How does a small protein get a grip on a surface where greasy and polar groups lie side by side? On the chaperone NapD from Pseudomonadota, a helix presented Ile73 and Met74 among Arg66, Ser70, Lys71 and Asp75, next to strands bearing Cys22, Leu87 and Glu90. Every structure and binding effect here was inferred by computation, and none was measured.

The target sequence was: MSDKGHHHSGKTDGGNPRMSICSLVVYSKPEKVPAVSKQISAMEGVEINADSGDGRLVVSIDHPDRSHCSKMIMDMSAMKGVINTSLIYEYYE

The starting binder, a nanobody numbered sequentially along its chain, was: QVQLQESGGGLVQAGGSLRLSCAASGTDISNAYPGWYRQAPGKEREFVATISSGGSTDYADSVKGRFTISRDNAKNTVYLQMNSLKPEDTAVYYCAVGDLGGTFTPYWGQGTQVTVSS

Modelled complex:
Amino acid sequence: MSDKGHHHSGKTDGGNPRMSICSLVVYSKPEKVPAVSKQISAMEGVEINADSGDGRLVVSIDHPDRSHCSKMIMDMSAMKGVINTSLIYEYYE
Amino acid sequence: QVQLQESGGGLVQAGGSLRLSCAASGTDISNAYPGWYRQAPGKEREFVATISSGGSTDYADSVKGRFTISRDNAKNTVYLQMNSLKPEDTAVYYCAVGDLGGTFTPYWGQGTQVTVSS
Repeated sequence: MSDKGHHHSGKTDGGNPRMSICSLVVYSKPEKVPAVSKQISAMEGVEINADSGDGRLVVSIDHPDRSHCSKMIMDMSAMKGVINTSLIYEYYE
Repeated sequence: QVQLQESGGGLVQAGGSLRLSCAASGTDISNAYPGWYRQAPGKEREFVATISSGGSTDYADSVKGRFTISRDNAKNTVYLQMNSLKPEDTAVYYCAVGDLGGTFTPYWGQGTQVTVSS
């Protein structure tokens, strides 16, 4: 996607509808990681960026709807086998 | 300090109704994203309902048409009206609030027991 601001200002891709992003660690019981990973991978806008193999999953959420991001974190916190979640950072434009 | 206090649980016969309340203190939840989750014995905690700051609602398929989430921002309170209750609705019901104060970290209440007898 080209940046159309070159004549008046800097370049952009015309705005990305996915303007909310956050990253978190999902702490899971090690034996539950396969089930937790499967559920997390099925969520819209959610990606597992790292899997320690010992129960720590680094997860990012990138979605244009801020309410969706909030619900995904609440759903992750409610999953069986998930001990806790810990926010690393959040960003939106 | 943010606190969420659920109330309104209890014992009710199948077909009956209960209204759960979640009163928030320590912060205003008018622009937050509250919801209800429940956990039956031996099962995973599951989503029940959410309501956005704009009033848009979402429900689990198992409760659609029977449960209604609402909010009263003047009382800083979220409600779950539960009608046509079934024994399978027996669970501890938890209030959750996301997107509070511009952070995605959710806050959880301690839960209220709902028991539906046949």

In the starting model, the binder's CDR3 set Phe104 between the target's helix and strands, Pro106 against Ile73 and Met74, and Asp99 in a salt bridge with Arg66. Tyr33 of CDR1 and several framework residues also lay along the helix. Each variant was compared with its parent, the best design up to that point.

The first variant, Y33F, V97Y and F104N, was disfavored by the calculation. It could not be placed reliably on NapD. The binder's Phe104 had touched target residues including Cys22, Cys69 and Ile73, which a small amide might cover poorly, although the substitutions were not tested separately.

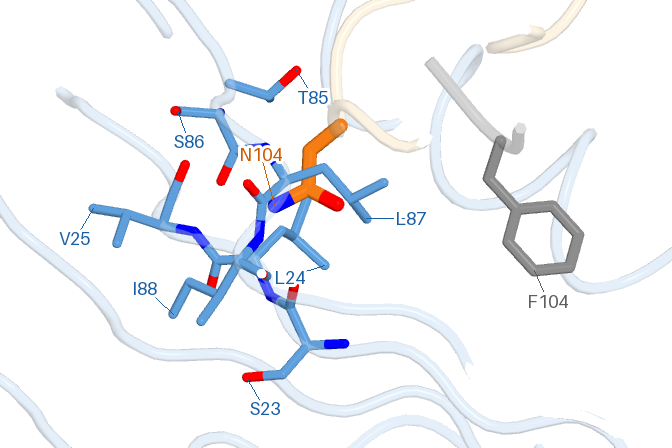
F104N is overlaid on the parent's pose near target Val25 and Leu87, with the old side chain gray, the new one orange and target residues blue. Dashes in these pictures mark polar contacts in a single prediction; the text counts only contacts that most of the models share.

For G98A, F104I and P106R, the predicted effect was negative, and the binding geometry was uncertain. The binder's Pro106 had rested on target Ile73 and Met74, plausibly awkward company for a charged arginine.

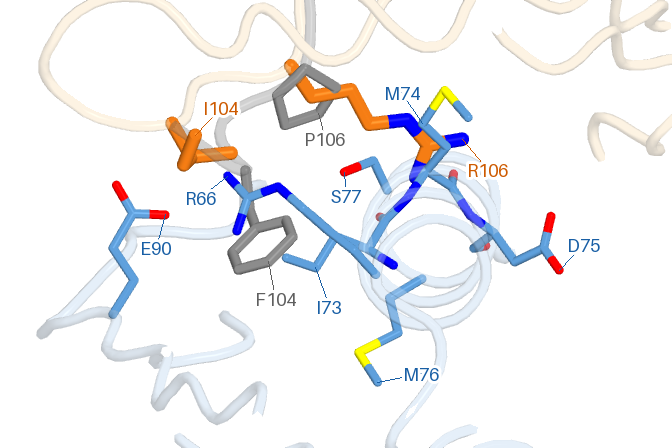
F104I and P106R are overlaid on the parent's pose near target Arg66, Ile73 and Met74.

D99E, T103I and P106D were predicted to impair binding. No dependable arrangement emerged, but a carboxylate replacing the binder's Pro106 might have had to shed water beside nonpolar side chains.

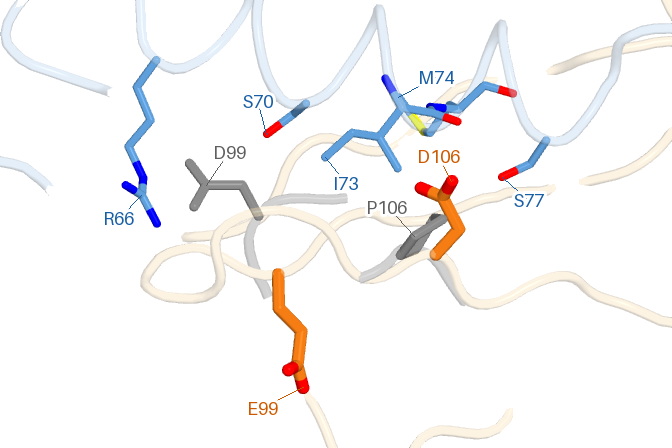
P106D and D99E appear on the parent's pose beside target Arg66, Ile73 and Met74.

The calculation disfavored Y33W, T103N and F104V, leaving the new contacts unresolved. Valine kept binder position 104 hydrophobic, but probably lacked the ring's reach.

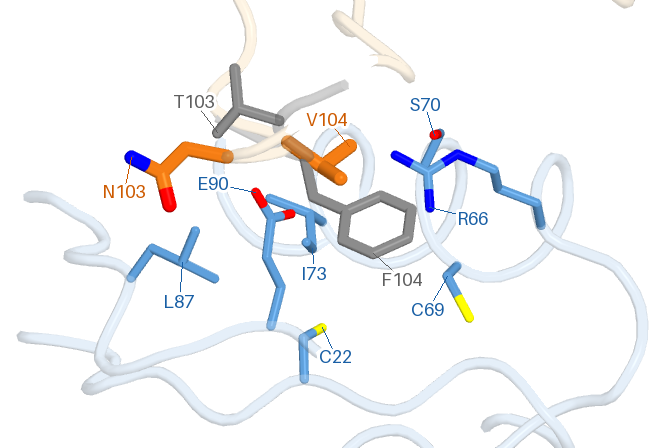
F104V and T103N appear on the parent's pose near target Cys22, Ile73 and Leu87.

Together, Y33K, D99T, G102D and T105I were predicted to diminish binding. The binder gave up a ring that had lain against target Lys71 and Met74, along with the charge that had paired with Arg66. Its new placement was too doubtful to interpret.

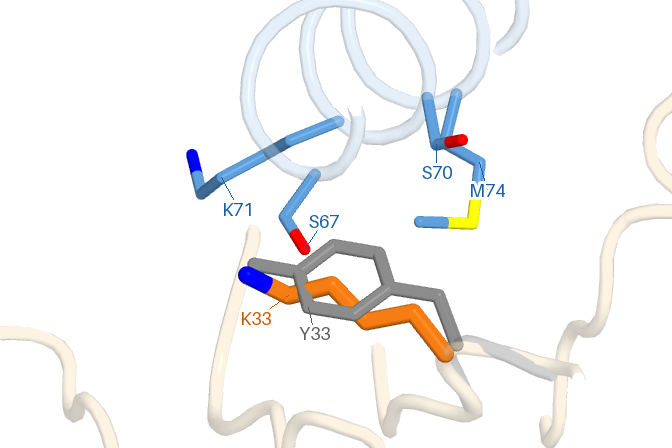
Y33K is overlaid on the parent's pose beside target Ser70, Lys71 and Met74.

Next came Y33K, A96M, G98V and G102D, with a negative predicted effect. Lysine at binder position 33 might have been repelled by target Lys71, but without a trustworthy complex that remained conjecture.

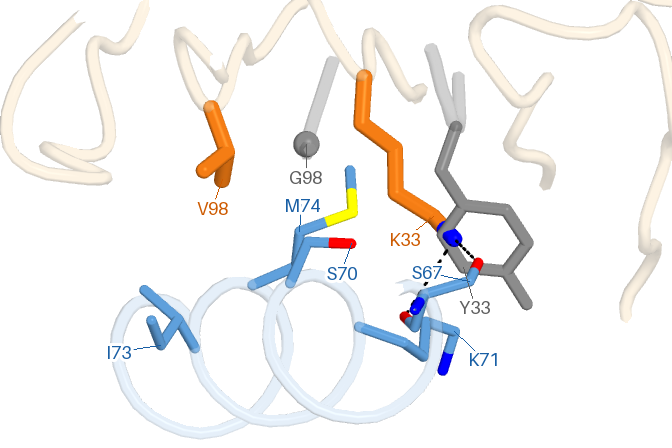
Y33K and G98V are shown with target Ser70, Lys71 and Met74.

Y33H, G98P and D99G were disfavored by the calculation. The model settled on no clear orientation. Shrinking the binder's Tyr33 and removing the partner of target Arg66 were possible costs, as was altering the loop's flexibility.

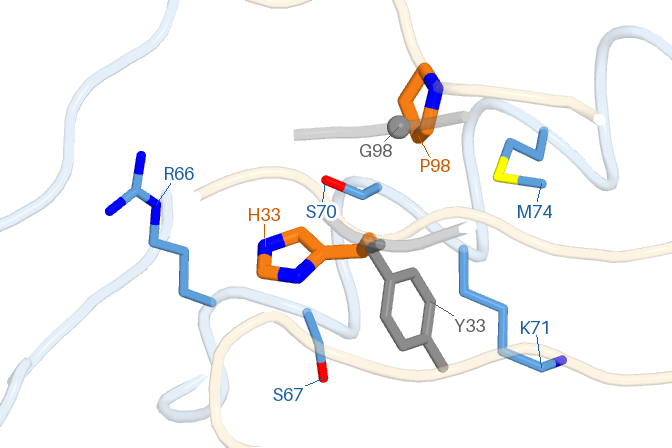
Y33H and G98P are shown near target Arg66, Ser70 and Met74.

The variant with Y33R, D99N and G102A was predicted to impair binding. Its contacts could not be trusted, though adding a positive charge and removing a negative one near target Arg66 and Lys71 seemed a likely penalty.

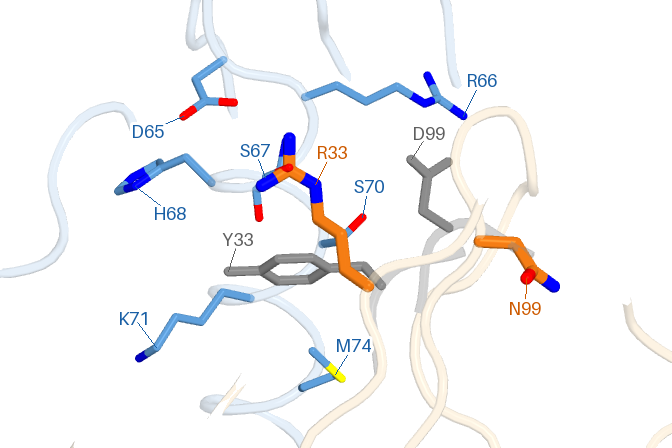
Y33R and D99N appear on the parent's pose near target Arg66, Ser67 and Lys71.

G98L, G101R and F104W were predicted to boost binding greatly, and this variant became the parent. The binder's Gly98 had only grazed the helix, whereas Leu98 lay against target Ser70, Ile73 and Met74. Trp104 kept the old ring's packing against target Cys22, Arg66, Ile73 and Glu90 and reached Leu87, giving up Cys69, Ser70 and a backbone hydrogen bond to Glu90. The binder's Arg101 found no lasting partner.

Elsewhere, binder Thr103 formed a backbone-to-backbone hydrogen bond with target Leu87, while framework Tyr37 and Trp108 gained hydrogen bonds to the target's Asp75 backbone and Ser77, respectively. Fuller packing and these bonds apparently outweighed the losses, which included the salt bridge from binder Asp99. No single substitution could be credited.

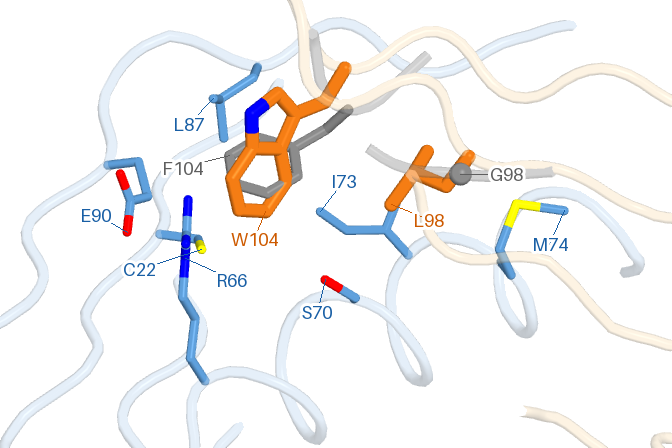
F104W and G98L are shown with target Cys22, Ile73, Met74 and Leu87, with the old binder laid onto the new pose.

N31Y, Y33D, L98V and P106V were predicted to improve binding, and all were carried into the new parent. The binder's Asp33 gave up tyrosine's contact with target Lys71 but hydrogen-bonded to Ser70, and its charge may have suited that basic neighborhood. Binder Val98 retained only target Met74, while Val106 added Ile73 to the Met74 and Ser77 that proline had touched, so coverage of Ile73 passed between them. The binder's Trp104 gained target Cys69 and Ser70, its Trp108 left Met74, and its Tyr31 made no persistent contact.

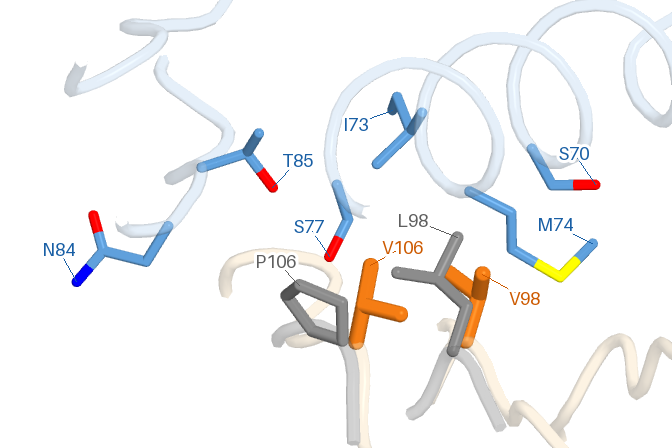
P106V and L98V are shown with target Ser70, Ile73, Met74 and Ser77.

For L100D, W104D and V106Q, the predicted effect was strongly negative. No credible complex was obtained. The binder's Trp104 and Val106 had both covered target Ile73, and charged or polar replacements presumably could not bury that surface as cheaply.

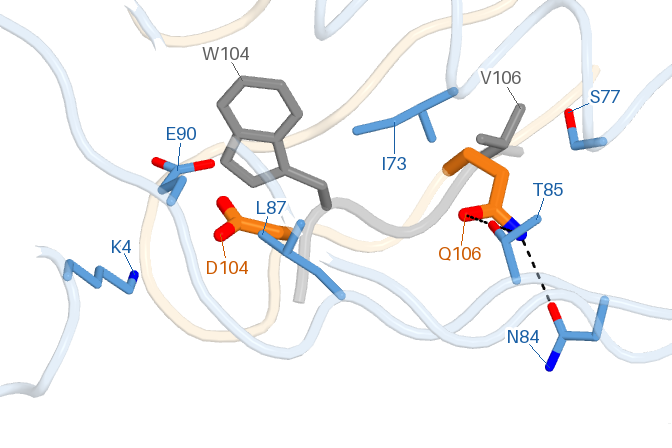
W104D and V106Q are shown near target Ile73, Leu87 and Glu90.

P34I, W104Q and V106R were heavily disfavored by the calculation. The binder's Gln104 held none of tryptophan's contacts, and its Arg106 left target Ile73 and Met74, staying on Ser77 and hydrogen-bonding to Asn84. The hydrogen bonds from binder Thr103 and Trp108 also disappeared. New packing elsewhere apparently fell well short of compensating.

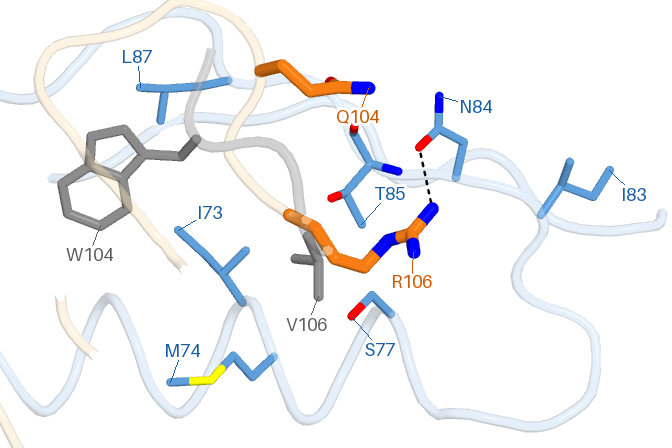
W104Q and V106R are shown with target Ile73, Ser77 and Asn84.

T50K, S56M and G102R were predicted to diminish binding. Where threonine had scarcely reached the helix, binder Lys50 lay along it and hydrogen-bonded to target Ser67 and Ser70, while the other new side chains stayed unengaged. Binder Trp104 gained a hydrogen bond to target Glu90, but Thr103 lost its backbone bond to target Leu87, which may have mattered more.

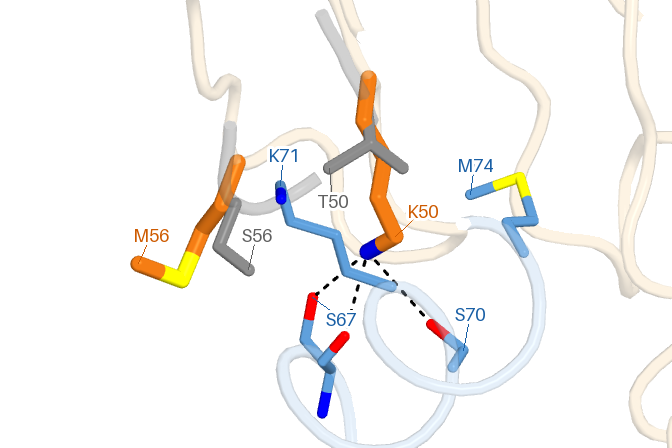
T50K and S56M are shown near target Ser67, Ser70 and Lys71.

With V98I, L100H and V106P, the predicted effect was negative. The binder's Ile98 added target Ser70 and Ile73, its His100 hydrogen-bonded to Ser70, and its Pro106 lost valine's contact with Met74. Again a bond to target Glu90 appeared as the one to Leu87 vanished, seemingly a poor exchange.

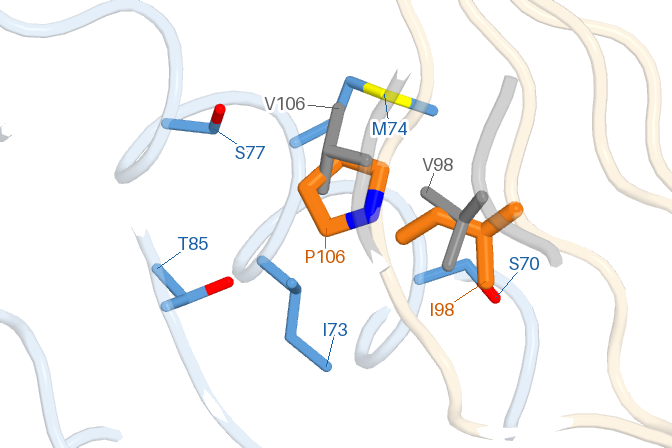
V106P and V98I are shown with target Ile73, Met74 and Ser77.

S52W, S53K, S56P and V106A were predicted to impair binding severely. Binder Trp52 reached target Ser67 and Lys71, and binder Asp33 formed a salt bridge with Arg66. However, the short Ala106 touched only target Met74, and the binder lost both Thr103's backbone bond and Tyr37's packing against target Asp75. Those losses probably dominated.

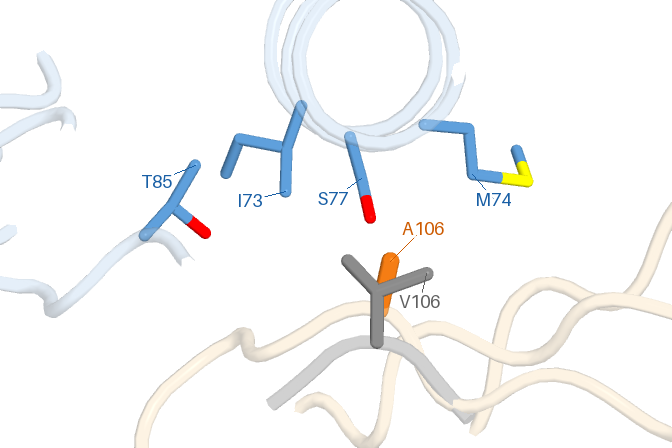
V106A is shown with target Ile73, Met74 and Ser77.

The calculation strongly disfavored P34G, V98G and L100E. Binder Glu100 gained a salt bridge with target Arg66, but Gly98 merely brushed the Met74 that valine had covered, and Trp104 slipped off target Cys22 and Cys69. The glycines may have loosened the loops as well as thinning the packing.

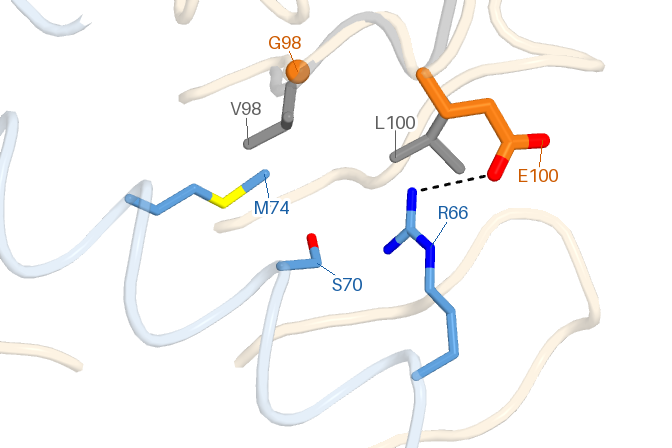
L100E and V98G are shown with target Arg66, Ser70 and Met74.

S53L, L100E, G102D and V106I had a negative predicted effect. Binder Ile106 kept valine's contacts and Glu100 paired with target Arg66, while binder Leu53 and Asp102 found no regular partners. The binder's Trp104 gained a hydrogen bond to target Glu90, but its Thr103 lost the backbone bond to Leu87, the likeliest visible cost.

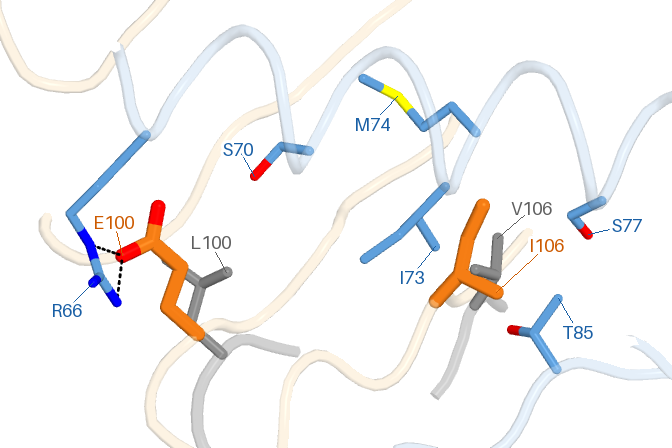
V106I and L100E are shown with target Arg66, Ile73 and Met74.

The best design overall therefore carried N31Y, Y33D, G98V, G101R, F104W and P106V, and the calculation favored it over the start by a wide margin.

Its sequence was: QVQLQESGGGLVQAGGSLRLSCAASGTDISYADPGWYRQAPGKEREFVATISSGGSTDYADSVKGRFTISRDNAKNTVYLQMNSLKPEDTAVYYCAVVDLRGTWTVYWGQGTQVTVSS

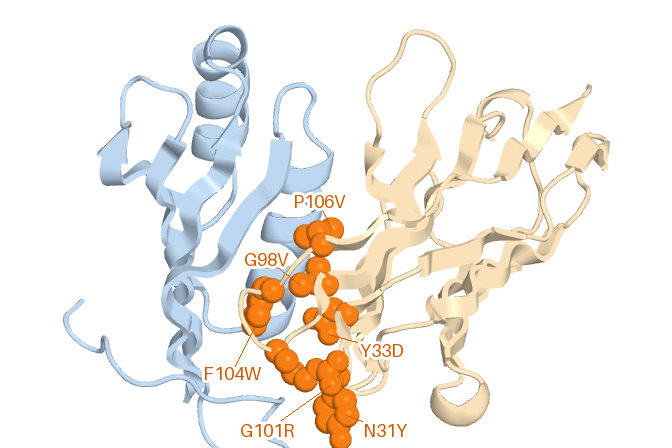
The final complex is shown with the target pale blue, the binder pale orange and the side chains that differ from the start as orange spheres.

So what did this target want from a binder? The predictions favored a hydrophobic CDR3, with a large aromatic Trp104 spanning the target's helix and strands, and compact aliphatic side chains at 98 and 106 together covering target Met74 and Ile73. Around that core, they favored hydrogen bonds from binder Asp33, Tyr37 and Trp108 to target Ser70, Asp75 and Ser77, respectively, and a loop shape that joined the backbones of binder Thr103 and target Leu87.

Because substitutions always came in groups, these preferences remained inferences. Still, the predictions went against variants with smaller or polar residues at binder position 104, charged ones at 106 or positive ones at 33, and those that trimmed the valines to glycine or alanine. Extra salt bridges and hydrogen bonds never rescued a variant that had given up core packing or the backbone bond to target Leu87.